Variants of a minibinder against a SocA-like Panacea domain protein

The target is the antitoxin SocA-like Panacea domain-containing protein from Hyphomicrobiales.

Target sequence: MTRRDLLLSILAAANGQPYEPVQIQKATFLVLTNLPWLVDEGPAFAFEPYDYGPFDRAVYAEAEQLARDGLAVVRPSPSGRWKTYAASDAGVARGREAMAGLAPEFAHYVDDIARWVRAQDFGTLVRSIYEAYPGMRANSVFVDHRR

Starting binder sequence: MSERLKEKRKQLKAFEKEFKRISKKKNFSSEDRERVRQLGDQALQKLQQLAEVSSQDEAEEAAAQ

A model of the two together, with the target as the first chain:
């Protein structure tokens, strides 16, 4: 699949519920860390250490393109400080079609990652990623609450 | 880093390594499918445990200061 199809599948797994920016970045990172072969057509995502761990701004660019095509909804958060990302109704249907092309065990894994990521608060999510992938701390600005 | 965190990360890496190895196979047996399902679940469980253990270690260190 393309990285666009993968991102749409991740968005669709939440069935129209929104992702925060850190959530969409980390969900996409986690899926590709374990299933790097899924993106076998077109450009790949290239996650690098950034302010809060693994990051590729292409994730946001693909989400914005999906929104232009009517497959995603990009809205300001209630505070207006960041955007949220969700699949539209058409995006959920299209993302489920992409997921149907995967072996059920991989589709299950994508669903579980999406659910787990969306259940975490910001600090817990960033900390979990740093403990699992310590190389991603290299450019971190995350404040440790122990100080 | 606490010894608990190092052990949990080591377990996660082991599950992820095996998960990726089997997931790349072109011919997917029923045994491969069952194993991949289990490894995916185990890897996510370890990720959750890392979040929980890390929070506990931070509280213990703060209390010790």
């Amino acid at each position: 699949m393309t990285r666009r199809d993968l991102l749409l599948s991740i968005l669709a797994a939440a069935n129209g519920q929104p992702y925060e920016p850190v959530q969409i970045q980390k969900a996409t990172f986690l899926v590709l860390t374990n299933l790097p072969w899924l993106v076998d057509e077109g450009p790949a995502f290239a996650f690098e250490p950034y302010d809060y761990g693994p990051f590729d701004r292409a994730v946001y660019a693909e989400a914005e393109q999906l929104a232009r095509d009517g497959l995603a909804v990009v809205r300001p958060s209630p505070s207006g400080r960041w955007k949220t990302y969700a699949a539209s109704d058409a995006g959920v249907a299209r993302g489920r079609e992409a997921m149907a092309g995967l072996a059920p065990e991989f589709a299950h894994y994508v669903d579980d990652i999406a659910r787990w990521v969306r259940a975490q608060d910001f600090g817990t999510l960033v900390r979990s990623i740093y403990e699992a992938y310590p190389g991603m701390r290299a450019n971190s600005v995350f404040v440790d609450h122990r100080r | 880093m606490s010894e608990r965190l190092k052990e949990k990360r080591k377990q996660l890496k082991a599950f992820e390594k095996e998960f990726k190895r089997i997931s790349k196979k072109k011919n997917f047996s029923s045994e491969d499918r069952e194993r991949v399902r289990q490894l995916g679940d185990q890897a996510l469980q370890k990720l959750q445990q890392l979040a929980e253990v890390s929070s506990q270690d931070e509280a213990e260190e703060a209390a010790a200061q």

The structures and the effect of every edit are computed predictions, not measurements.

1. K20I+L50S is predicted to render the binder far less potent at binding the target. In the starting design, our first baseline, K20 on helix 1 rests against target N34 and P36, and L50 on helix 2 against target E131 and A132. The variant has no reliable pose to inspect. Losing the lysine or the leucine's nonpolar bulk could be responsible, and neither edit is kept.

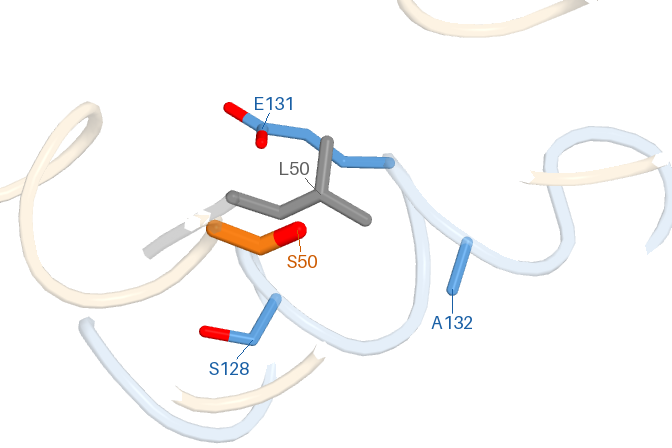
L50S near target S128, E131 and A132, with the old side chain gray, the new one orange and target residues blue. Dashes in these pictures mark polar contacts in a single prediction; a bond that most other predictions lack is treated as absent in the text.

2. If the binder undergoes R9L+F28R, its complex with the target is expected to form far more readily. On helix 1, L9 still touches target A132 but gives up the arginine's hydrogen bond to the target E131 backbone. In the binder's loop, R28 preserves the contact with target F106 and adds a salt bridge to E105. Arginine plausibly suits this spot by offering both a packing surface and a charge, though the edits cannot be credited separately. Both enter the baseline.

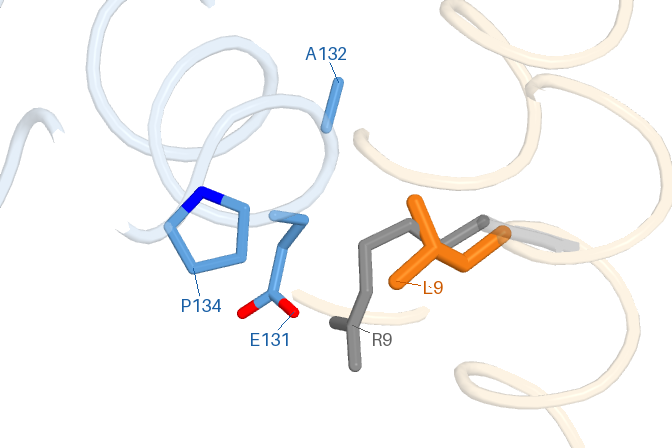
R9L beside target E131, A132 and P134.

3. If K20E+G40A is made, the binder is predicted to bind far worse. Baseline K20 lies against target N34 and W37, while G40 on helix 2 just grazes target Y109. The variant cannot be placed with confidence, so charge reversal at 20 and crowding at 40 are only possible explanations. The baseline stands.

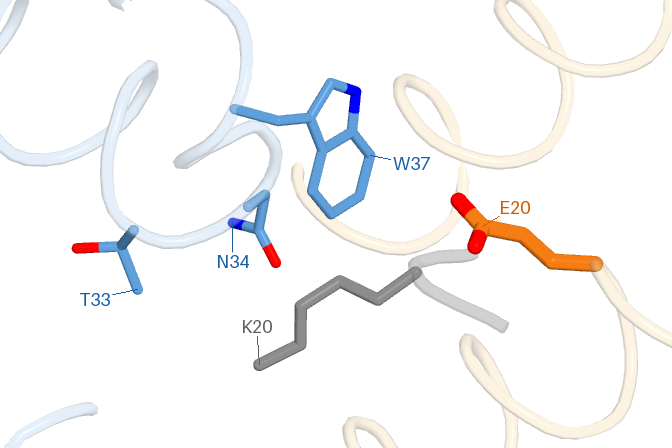
K20E, laid onto the baseline pose, near target T33, N34 and W37.

4. R37M+G40Q renders the binder far less potent in the prediction, and is dropped. M37 still touches target H108 but lacks the arginine's hydrogen bond. Q40 hydrogen-bonds to target H108 and D112 and leans on Y109, yet on the other helix, binder E16 loses its hold on target N34. Both variants that replace G40 fare badly, which suggests little room there, although each carries a second edit.

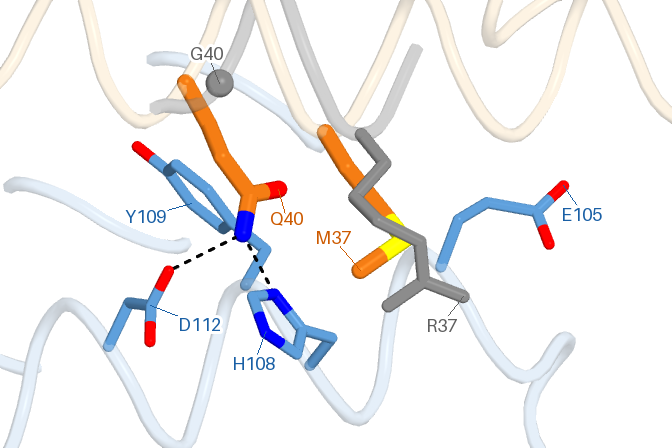
R37M+G40Q among target E105, H108, Y109 and D112.

5. With S55L, the complex is expected to form more readily. The serine, on helix 2, hardly reaches target R127, whereas leucine lies against both R127 and R146, probably using the nonpolar stems of these arginines. Binder A51 also comes into contact with target R127, and binder L5 with target E131. This single edit joins the baseline.

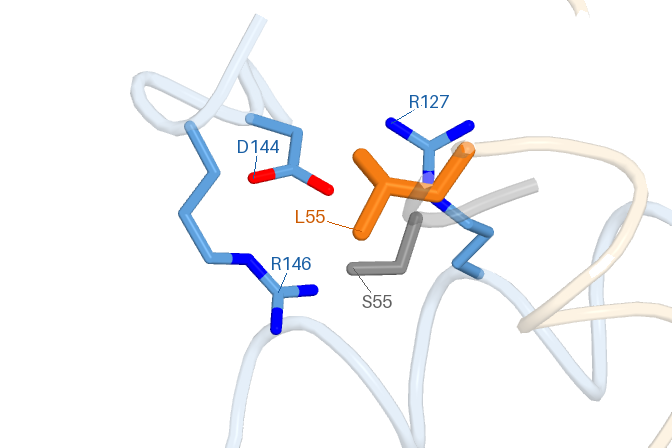
S55L beside target R127, D144 and R146.

6. If S23G is made, the binder is predicted to bind about equally well. S23 on helix 1 touches target F106, while glycine only skims F106 and W37. Binder V36 picks up a contact with target F106, which may compensate. The baseline keeps its serine.

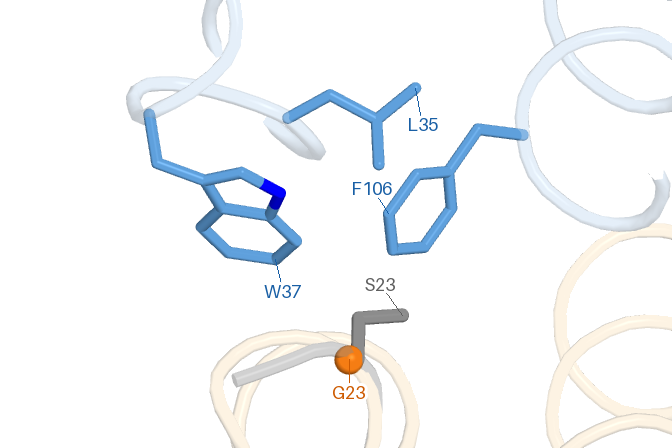
S23G near target L35, W37 and F106.

7. Q48Y+E58D is predicted to leave the binder far less potent. On the baseline's helix 2, Q48 hydrogen-bonds to target W116 and Q120, and E58 forms salt bridges with target R127 and R147. Tyrosine may be too bulky or aspartate too short, but no trustworthy pose emerges to show either. Both edits are set aside.

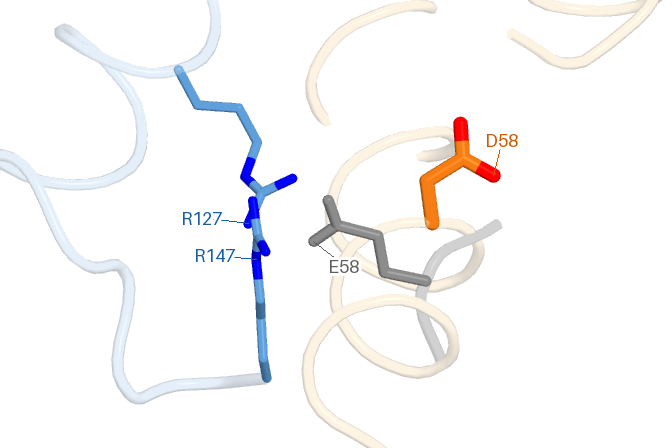
E58D, laid onto the baseline pose, near target R127 and R147.

8. If the binder undergoes E16L+F19L, the modelled complex forms far less readily. On helix 1, E16 hydrogen-bonds to target N34 and Y133, and F19 nestles against target N34, L35 and Y109. Leucine can supply neither those hydrogen bonds nor a broad aromatic face. Either loss could explain why the variant finds no convincing pose, and the baseline is unchanged.

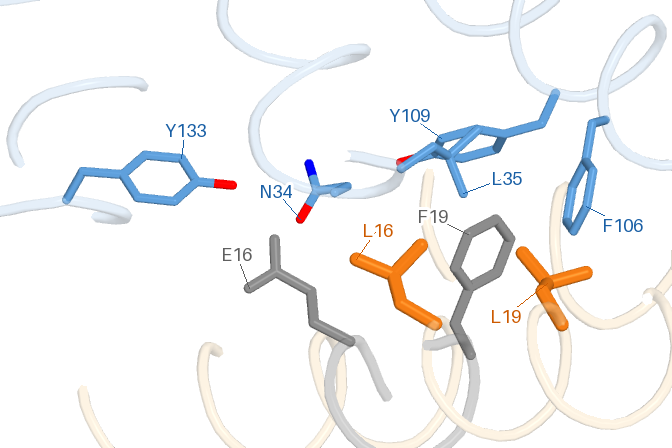
E16L+F19L among target N34, L35, F106, Y109 and Y133.

9. With A43I+L44I, the binder is predicted to bind better. On helix 2, A43 has no consistent target contact, and I43 only brushes target N34 and Y109. I44 meets target D112, I113 and W116, just as the leucine does. A snugger nonpolar fit is conceivable, but the contacts do not really explain the gain. Both edits are carried forward.

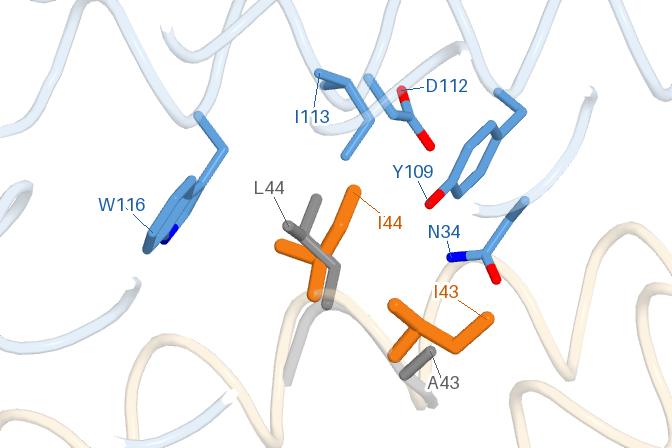
A43I+L44I near target N34, Y109, D112, I113 and W116.

10. R37H+S54R lowers the binder's predicted potency and is not kept. H37 stays against target H108 without the arginine's hydrogen bond. On helix 2, S54 hydrogen-bonds to target R127 and E131; R54 trades those bonds for salt bridges to target E131 and D144, while bringing its positive charge close to R127. Binder E58 also ends up near the like-charged target D144. Repulsion and lost hydrogen bonds may together outweigh the new bridges.

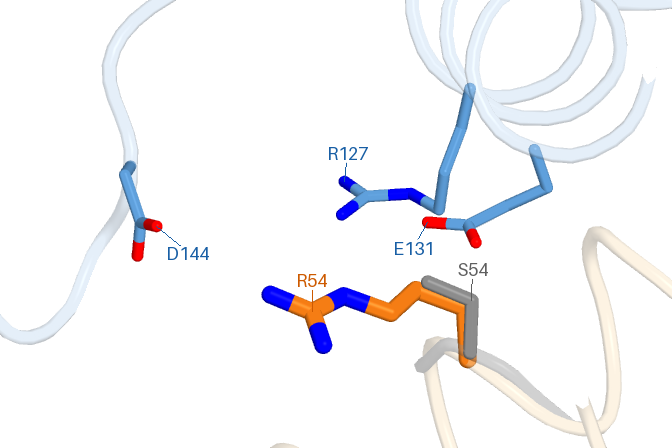
S54R beside target R127, E131 and D144.

11. After S23G+Q48E, the complex is expected to form about as readily. Glycine loosens the serine's contact with target W37 and F106. E48 rests on target W116 but loses the glutamine's hydrogen bonds to W116 and Q120, so those bonds appear dispensable. The baseline stays as it is.

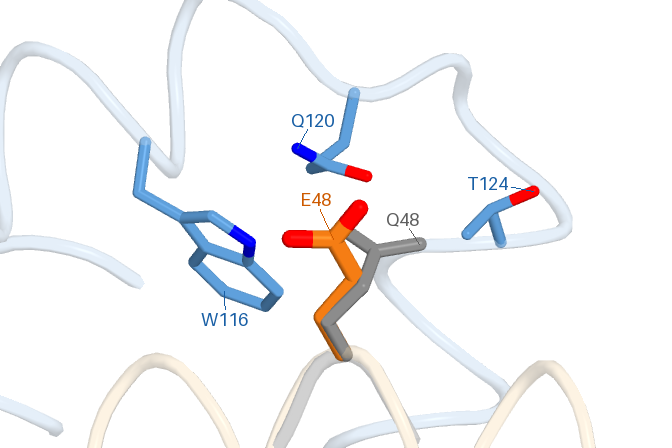
Q48E near target W116, Q120 and T124.

12. If S23A+R33A is made, the binder is predicted to bind about as well as the baseline. A23 retains the serine's contacts with target W37 and F106, and A33 on helix 2 still touches target E105. R33 has no salt bridge to that glutamate, which may be why its charge is not missed. Neither edit is adopted.

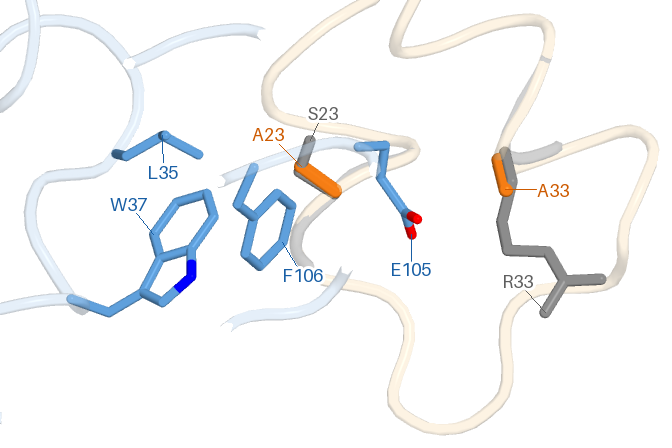
S23A+R33A near target L35, W37, E105 and F106.

13. R37F leaves predicted potency essentially unchanged. The ring spreads across target P104, E105 and H108, but the arginine's hydrogen bond to H108 goes, as does the contact between binder L55 and target R146. Wider packing may offset these losses, or the bond may matter little. The baseline retains R37.

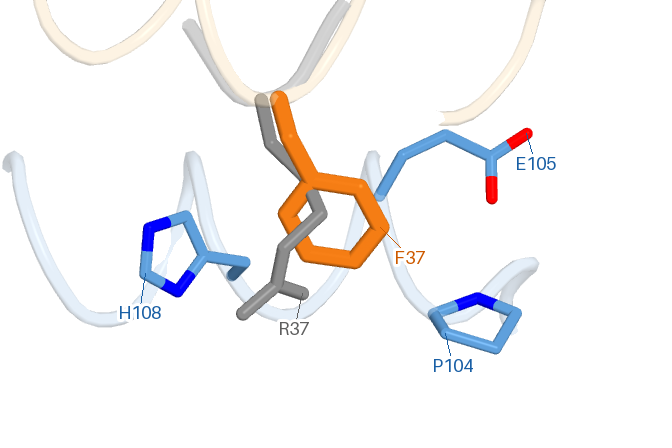
R37F beside target P104, E105 and H108.

14. If the binder undergoes I43V+S54V, the complex is expected to form less readily. V43 settles against target Y109, which I43 only brushes. V54 touches target R127 but cannot make the serine's hydrogen bonds to R127 and E131. Nearby, binder L47 loses a backbone hydrogen bond to target S128, and binder L55 shifts from target R127 to T124. Both replacements of S54 accompany a decline, suggesting that its small hydroxyl side chain matters, though neither is tested alone. The baseline holds.

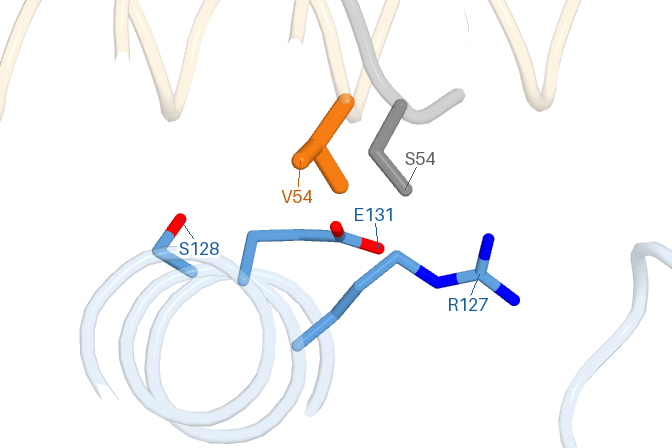
S54V near target R127, S128 and E131.

15. With K24R, the binder is predicted to bind about equally well. Lysine and arginine both lie against target W37 from helix 1, presumably offering the ring much the same long, positively charged side chain. The edit is not carried forward.

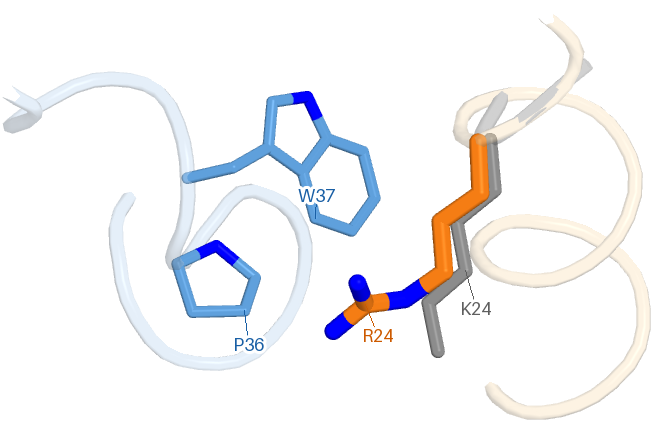
K24R beside target P36 and W37.

16. D41K renders the binder neither clearly more nor less potent in the prediction. D41 on helix 2 sits near the like-charged target D112, and lysine turns that pairing into a salt bridge. The contacts do not explain why this brings no benefit, and the baseline keeps D41.

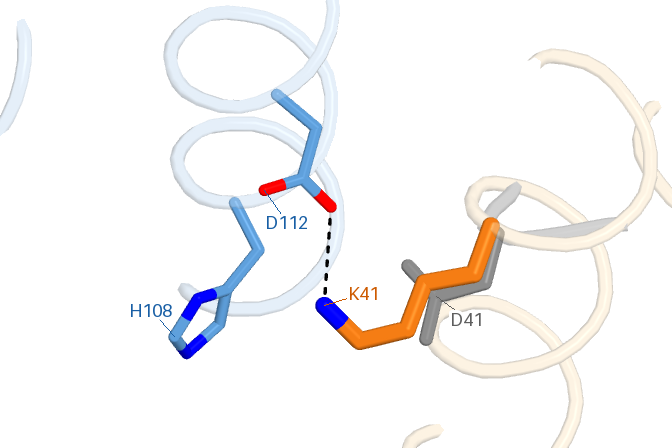
D41K near target H108 and D112.

The best design overall is variant 9, which carries R9L+F28R+A43I+L44I+S55L. It has a confidently modelled interface and is predicted to bind far better than the start.

Final binder sequence: MSERLKEKLKQLKAFEKEFKRISKKKNRSSEDRERVRQLGDQIIQKLQQLAEVSLQDEAEEAAAQ

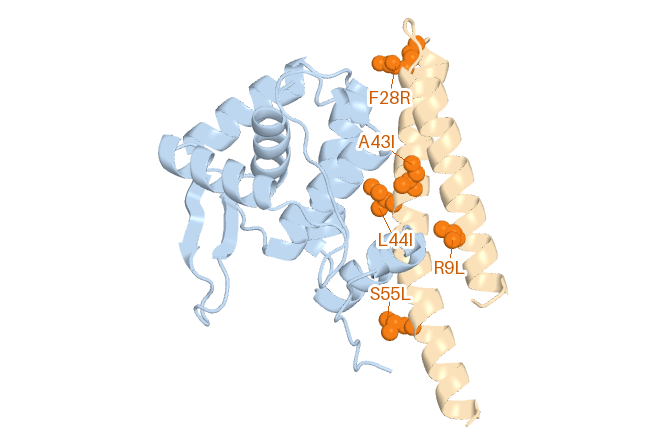
The whole final complex, with the target pale blue, the binder pale orange and side chains that differ from the start as orange spheres.

Against this target, the predictions favor a binder that engages through both helices and the loop between them. On helix 1, that means L9 against target A132, a hydrogen-bonding glutamate at 16 for target N34 and Y133, an aromatic ring at 19 for target L35 and Y109, and lysine at 20 along target N34 and W37. In the loop, they favor arginine at 28, reaching target E105 and F106. On helix 2, they favor glycine at 40, isoleucines at 43 and 44, leucine at 50, and a set of residues around target R127: a small hydrogen-bonding serine at 54, nonpolar leucine at 55 and glutamate at 58. Only the benefit of L55 is isolated; the other preferences rest on paired edits.

Binder positions 23, 24, 33 and 41 tolerate the edits tried, as do 37 with phenylalanine and 48 with glutamate. With the same caution about pairs, the predictions argue against enlarging G40, replacing E16, F19, K20 or S54, making 50 small and polar, or combining tyrosine at 48 with a shorter acid at 58. They do not reliably reward an extra salt bridge or hydrogen bond, particularly when existing contacts are lost along the way.